# Fitting a helical minibinder to an Acaryochloris carrier domain

How do you cover a greasy patch that has carboxylates along its rim? Nonpolar side chains have to displace water from the middle without burying the nearby charges unpaired. That is the problem on this carrier domain-containing protein from Acaryochloris, approached here with a 74-residue minibinder that presents two helices.

Target sequence: MPATNQERVIQVISNILNIPTDKLTLDSSPASIEQWESMKHINLVLAIEEEFDVQFDDEQIAELQSVKSIITAVENTSA

Starting binder: MSDSDEERQKRKAAERERRIAELLFRMREAYLRALAEFERAGGKMSPKGKEKLEFLGMTHDAAEEVAEQLERQA

All structures and binding outcomes here come from computation, not measurement. Each trial applies swaps to the working design, meaning the best binder so far, and is compared with it.

## R33->H/T59->S/A62->E

Binder R33 forms a salt bridge with target D58, while binder T59 and A62 rest on target S38 and M39. The variant's predicted affinity sinks below the working design's. No reliable pose emerges. A lost ion pair or a new charge beside methionine could be responsible, but the swaps can't be separated.

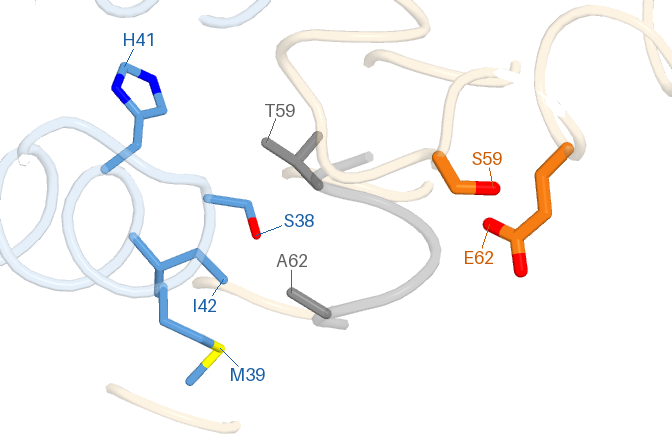
A62->E and T59->S laid onto the earlier pose near target S38, M39, H41 and I42, with old side chains gray, new ones orange and target residues blue. These views use one predicted model apiece and draw its polar contacts as dashes; the text goes by what most predictions agree on, which may be fewer bonds.

## K52->S

Binder K52 lies against target A62 and Q65 and pairs with target E63. With serine there, predicted affinity slips, and the binder has no convincing placement. Serine lacks both lysine's reach and its charge, so either may matter.

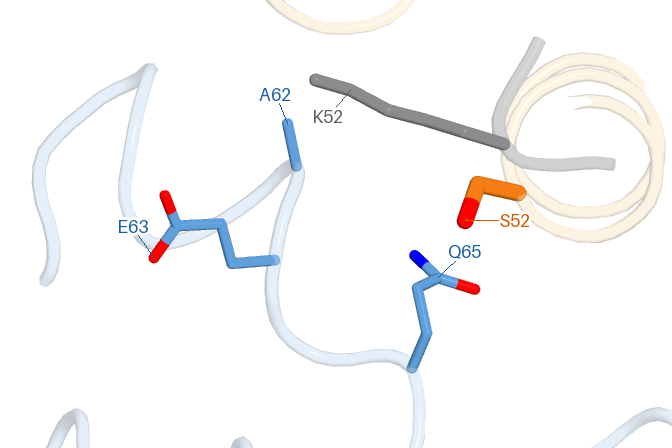
K52->S beside target A62, E63 and Q65.

## R19->Q/L23->D/M27->R

On the binder's first helix, R19 pairs with target E50, L23 covers target I42, V45 and L46, and M27 meets target I42, V45 and I61. These swaps are predicted to destabilize the complex, and the pose is uncertain. Putting charges on the hydrophobic patch likely costs too much desolvation.

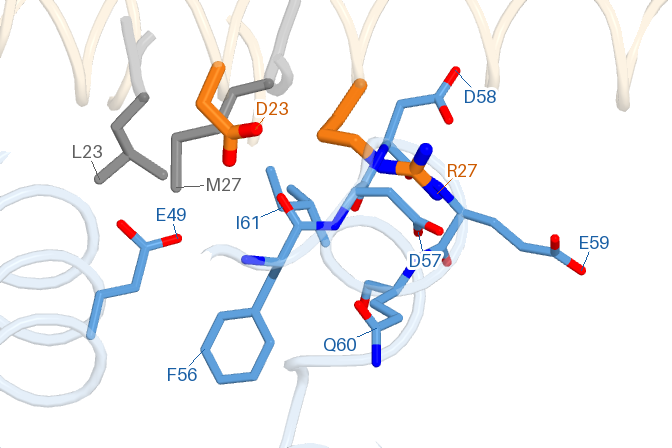
M27->R and L23->D laid onto the earlier pose near target E49, D58 and I61.

## A30->E/L56->F

Binder A30 sits against target D58 and A62, and binder L56 also touches that alanine. Carrying both swaps, the modelled complex appears less stable, with no dependable pose. Glutamate may repel target D58, or the larger side chains may crowd this corner.

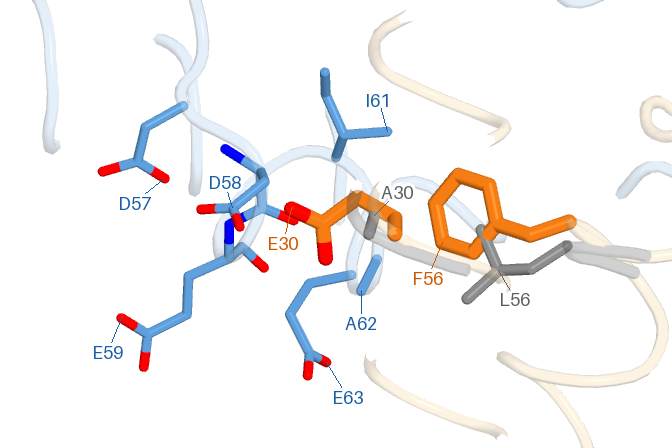
A30->E and L56->F laid onto the earlier pose near target D58, I61 and A62.

## K52->H/L56->V

Both binder residues contact target A62, and K52 also reaches target E63 and Q65. Predicted affinity falls below the working design's, again without a trustworthy pose. Histidine is shorter than lysine and mostly neutral, so it may miss the glutamate, though valine could contribute too.

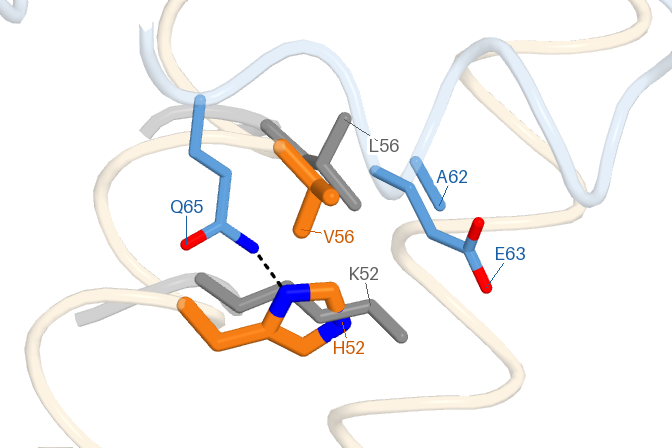
K52->H and L56->V beside target A62, E63 and Q65.

## T59->L

Binder T59, on the second helix, touches target S38. With leucine there, predicted affinity climbs, and this becomes the working design.

L59 packs against target H41 and I42, probably covering nonpolar surface that threonine is too short to reach. Elsewhere, binder R19 picks up the backbone of target E49 and a salt bridge to target D53, and binder R33 pairs with target E59. Binder L24 loses target I42, and binder K52 loses target A62.

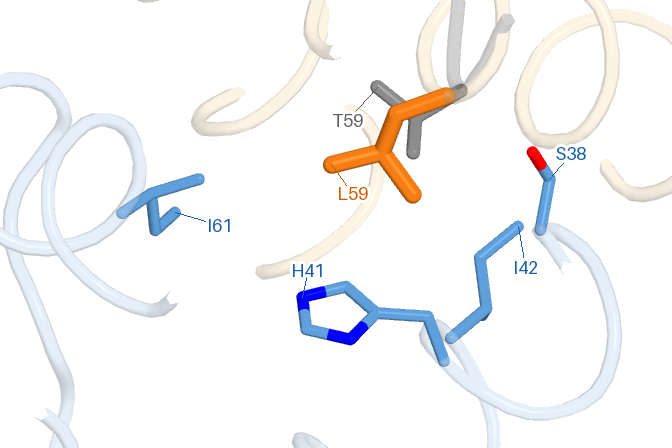
T59->L among target S38, H41, I42 and I61.

## R26->I/A30->N/L56->F

In the updated model, binder R26 leans on target D57, binder A30 on target D58 and I61, and binder L56 on target A62. The swaps are predicted to destabilize the complex severely.

I26 meets target D58 and I61, N30 only grazes the surface, and F56 keeps the alanine contact. Binder R19 rearranges, giving up its salt bridge to target D53. Removing a positive charge from this acidic rim is one plausible cost.

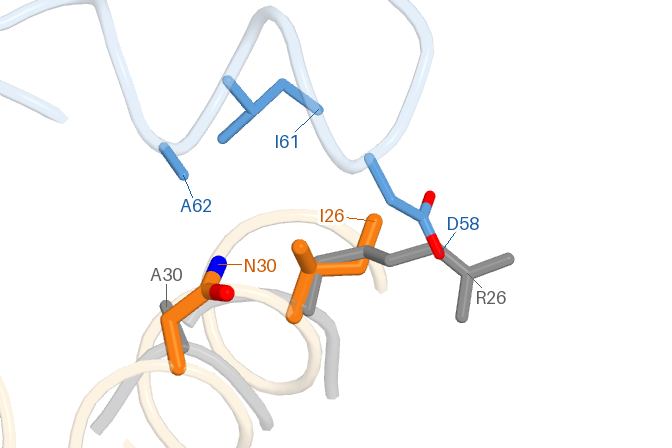
R26->I and A30->N near target D58, I61 and A62, with the old binder laid onto the new pose.

## R19->S/A62->N

Binder R19 hydrogen-bonds to the backbone of target E49 and V54, rests on target E50 and pairs with target D53. Binder A62 sits against target S38 and M39. The modelled complex appears far less stable and has no reliable pose. Serine cannot span arginine's network, which likely hurts, and asparagine may fit poorly too.

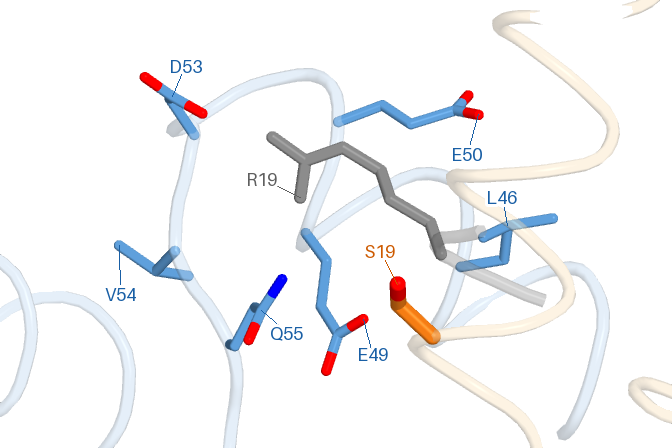
R19->S laid onto the earlier pose near target E49, E50, D53 and V54.

## M1->S/M27->I/K52->R

Binder M1 has no lasting target contact, M27 covers target I42, V45 and I61, and K52 pairs with target E63. Predicted affinity rises above the working design's, so all three swaps carry forward.

S1 stays free, I27 keeps target I42 and I61, and R52 lies against target A62. The salt bridges to target E63 and E59 drop out, so the contacts don't readily explain the gain. Isoleucine's lower flexibility might help, but it isn't tested alone.

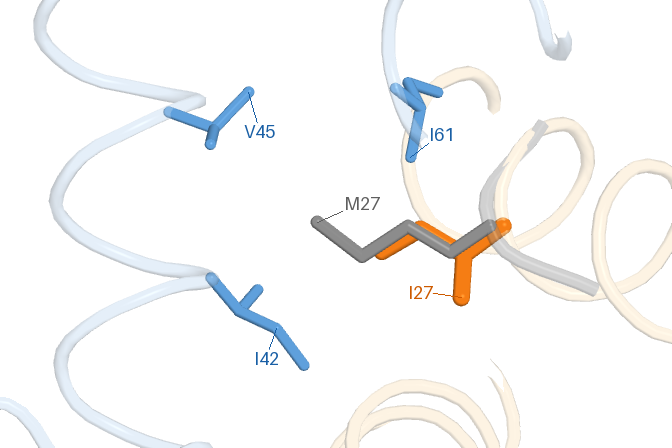
M27->I beside target I42, V45 and I61.

## E22->L/L24->Q/M58->L

Binder E22 hydrogen-bonds to target Q55, while binder L24 and M58 just brush target I42 and S38. With these swaps, predicted affinity drops.

L22 cannot make that hydrogen bond, Q24 has no consistent contact, and L58 remains peripheral. Binder I27 also loses target I42. New packing by binder L23 and E65 apparently doesn't compensate.

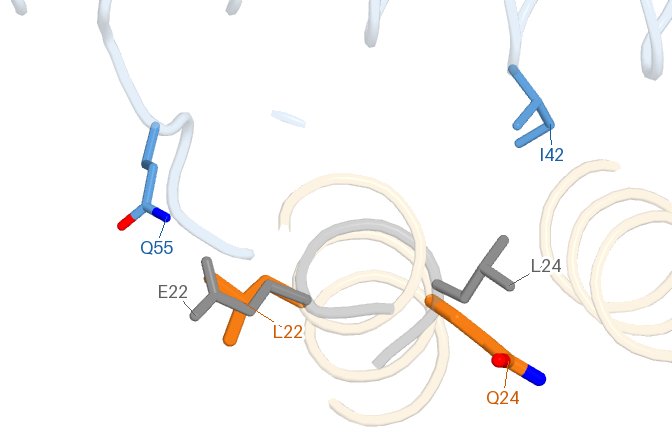
E22->L and L24->Q with target Q55 and I42.

## L23->N/L56->V

Binder L23 covers target V45 and L46, and binder L56 touches target A62. The pair is predicted to destabilize the complex greatly.

V56 keeps its contact, but N23 trades hydrophobic packing for a hydrogen bond to target E49. Binder R19 also loses target E50 and V54. An exposed hydrogen bond is probably poor payment for uncovering the patch.

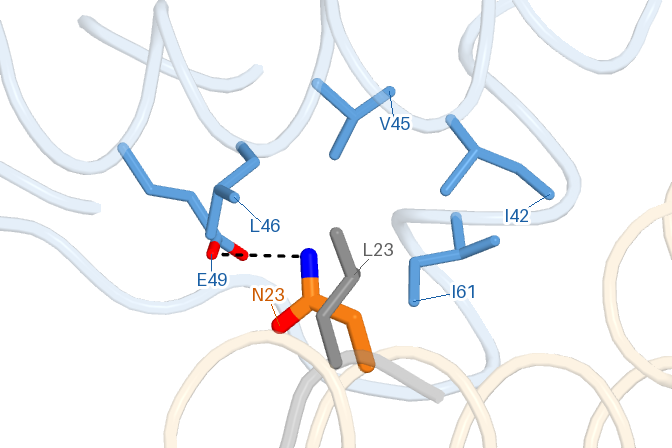
L23->N near target V45, L46 and E49.

## L23->I/L56->K/V66->A

Binder L23 sits on target V45 and L46, binder L56 on target A62, and binder V66 on target M39. The modelled complex appears much less stable.

All three replacements keep those partners, and I23 adds target E49. However, binder R19 loses target E50 and D53, and binder E22 loses target Q55. Branching at 23, charge at 56 or reduced bulk at 66 could each be the cause.

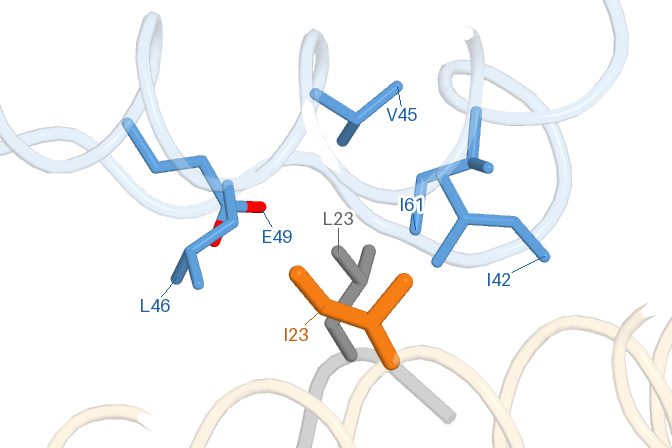
L23->I near target V45, L46 and E49.

## R16->K/L23->Y

Binder R16 pairs with target E50, along the helix from L23 on target V45 and L46. The variant's predicted affinity falls short of the working design's.

K16 hardly reaches the glutamate. Y23 spreads onto target I42 and I61 as well, but binder I27 loses target I61. The ring may be displacing a neighbour's packing while the salt bridge is lost.

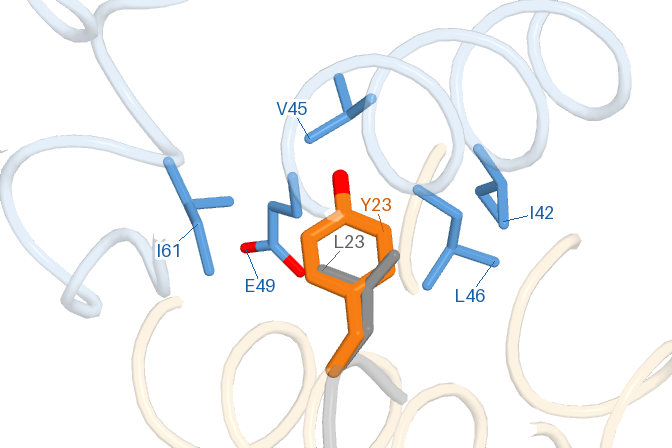
L23->Y among target I42, V45, L46 and I61.

## E22->L/F55->N

Binder E22 hydrogen-bonds to target Q55, and binder F55 lies against target H41 and Q65. Here predicted affinity slips.

L22 makes no stable contact. N55 bonds to the backbone of target A62 and keeps target Q65 but leaves target H41, while binder I27 loses its packing. The aromatic ring may help seat the helices, though losing E22 confounds that reading.

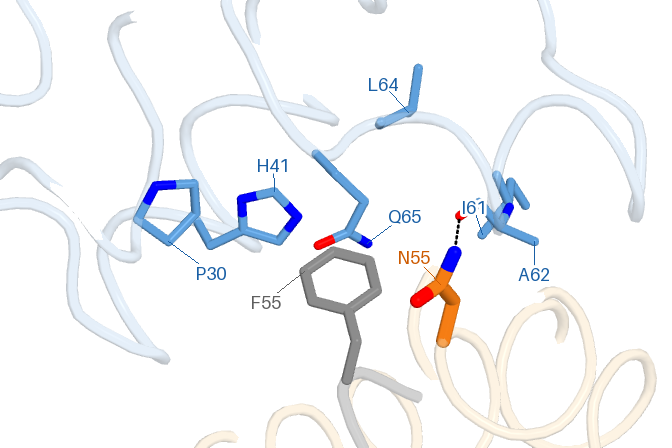
F55->N near target H41, A62 and Q65.

## R16->S/R19->E/I20->V

Binder R16 and R19 form salt bridges with target E50 and D53, and binder I20 covers target L46. The swaps are predicted to destabilize the complex drastically, leaving no credible pose. Removing both arginines and facing the acidic rim with a carboxylate likely turns attraction into repulsion.

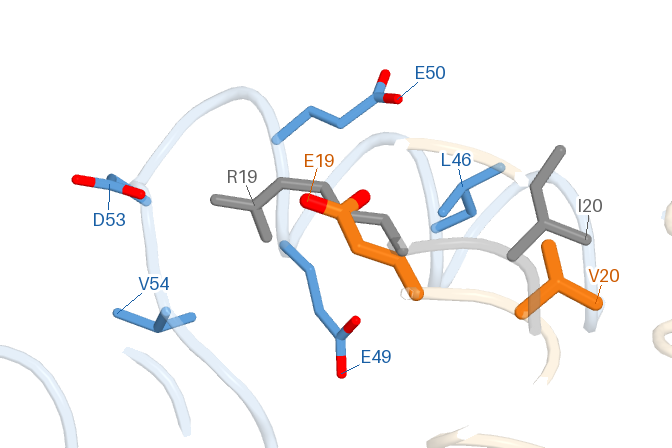
R19->E and I20->V laid onto the earlier pose near target L46, E50 and D53.

## M58->E/V66->I

Binder M58 skims target S38, and binder V66 touches target M39. Carrying both swaps, the modelled complex appears more stable and becomes the working design.

E58 stays marginal, while I66 reaches target I42 as well as M39. Its extra carbon plausibly extends the hydrophobic cover, although a contribution from glutamate can't be excluded.

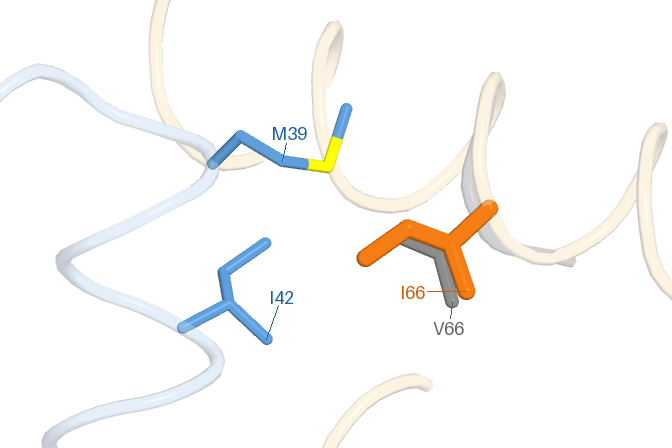
V66->I beside target M39 and I42.

## I20->V/E29->R

Binder I20 rests on target L46, and binder E29 grazes target D58. Predicted affinity stays about level, so the working design is unchanged.

V20 retains the leucine contact, and R29 forms a salt bridge with target D58. That exposed pair may be worth little, or it may offset a small loss from valine.

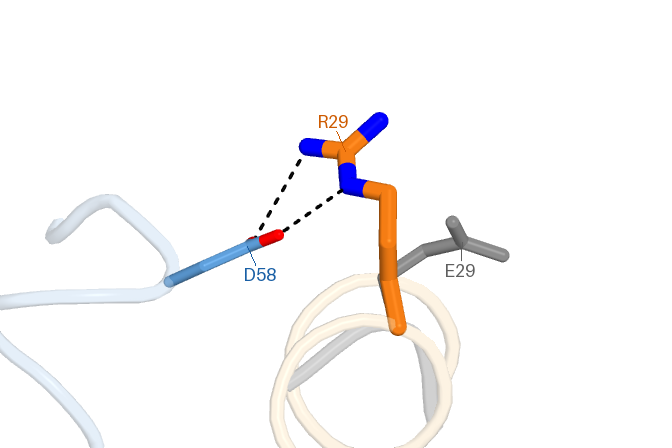
E29->R beside target D58.

## S2->N

Binder S2, at the start of the first helix, has no persistent target contact. Predicted affinity is essentially preserved, and the swap isn't kept. N2 also makes no lasting contact, which probably explains the indifference.

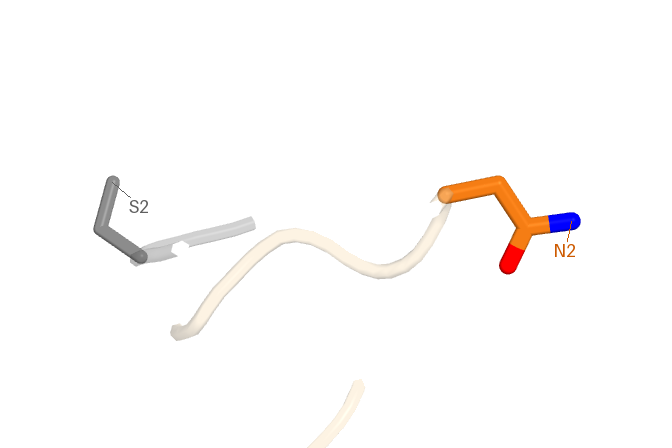
S2->N with the old binder laid onto the new pose and no target residue close enough to draw.

## What this target wants

The best design combines M1->S/M27->I/K52->R/M58->E/T59->L/V66->I. It has a confidently modelled interface and is predicted to bind far better than the starting binder.

Final binder: SSDSDEERQKRKAAERERRIAELLFRIREAYLRALAEFERAGGKMSPKGKERLEFLGELHDAAEEIAEQLERQA

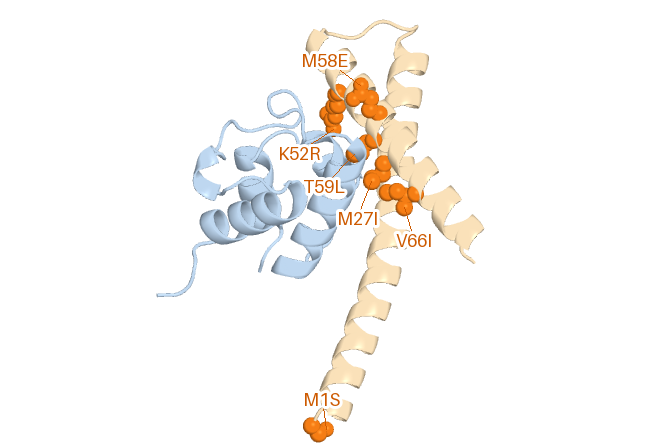
The whole final complex, with the target pale blue, the binder pale orange and side chains that differ from the start as orange spheres.

The predictions favor aliphatic cover over target M39, I42, V45, L46 and I61, supplied by binder I20, L23, I27, L59 and I66. Leucine at 59 is the only gain traced to a single swap. Every variant replacing L23 fares worse, though each carries other swaps too. Binder F55 and L56 extend the packing to target H41, Q65 and A62.

Around the rim, the predictions favor long, positive side chains. Binder R16, R19, R26 and R33 meet target E50, D53, E49 and D58 respectively, with R19 and R26 also bonding to target backbone. Binder E22 supplies a hydrogen bond to target Q55, and binder position 52 does best with lysine or arginine.

They disfavor polar or charged groups on the hydrophobic patch, stripping arginines from the rim and, more tentatively, enlarging binder A30 or A62. An added contact helps little if it costs the neighbours theirs.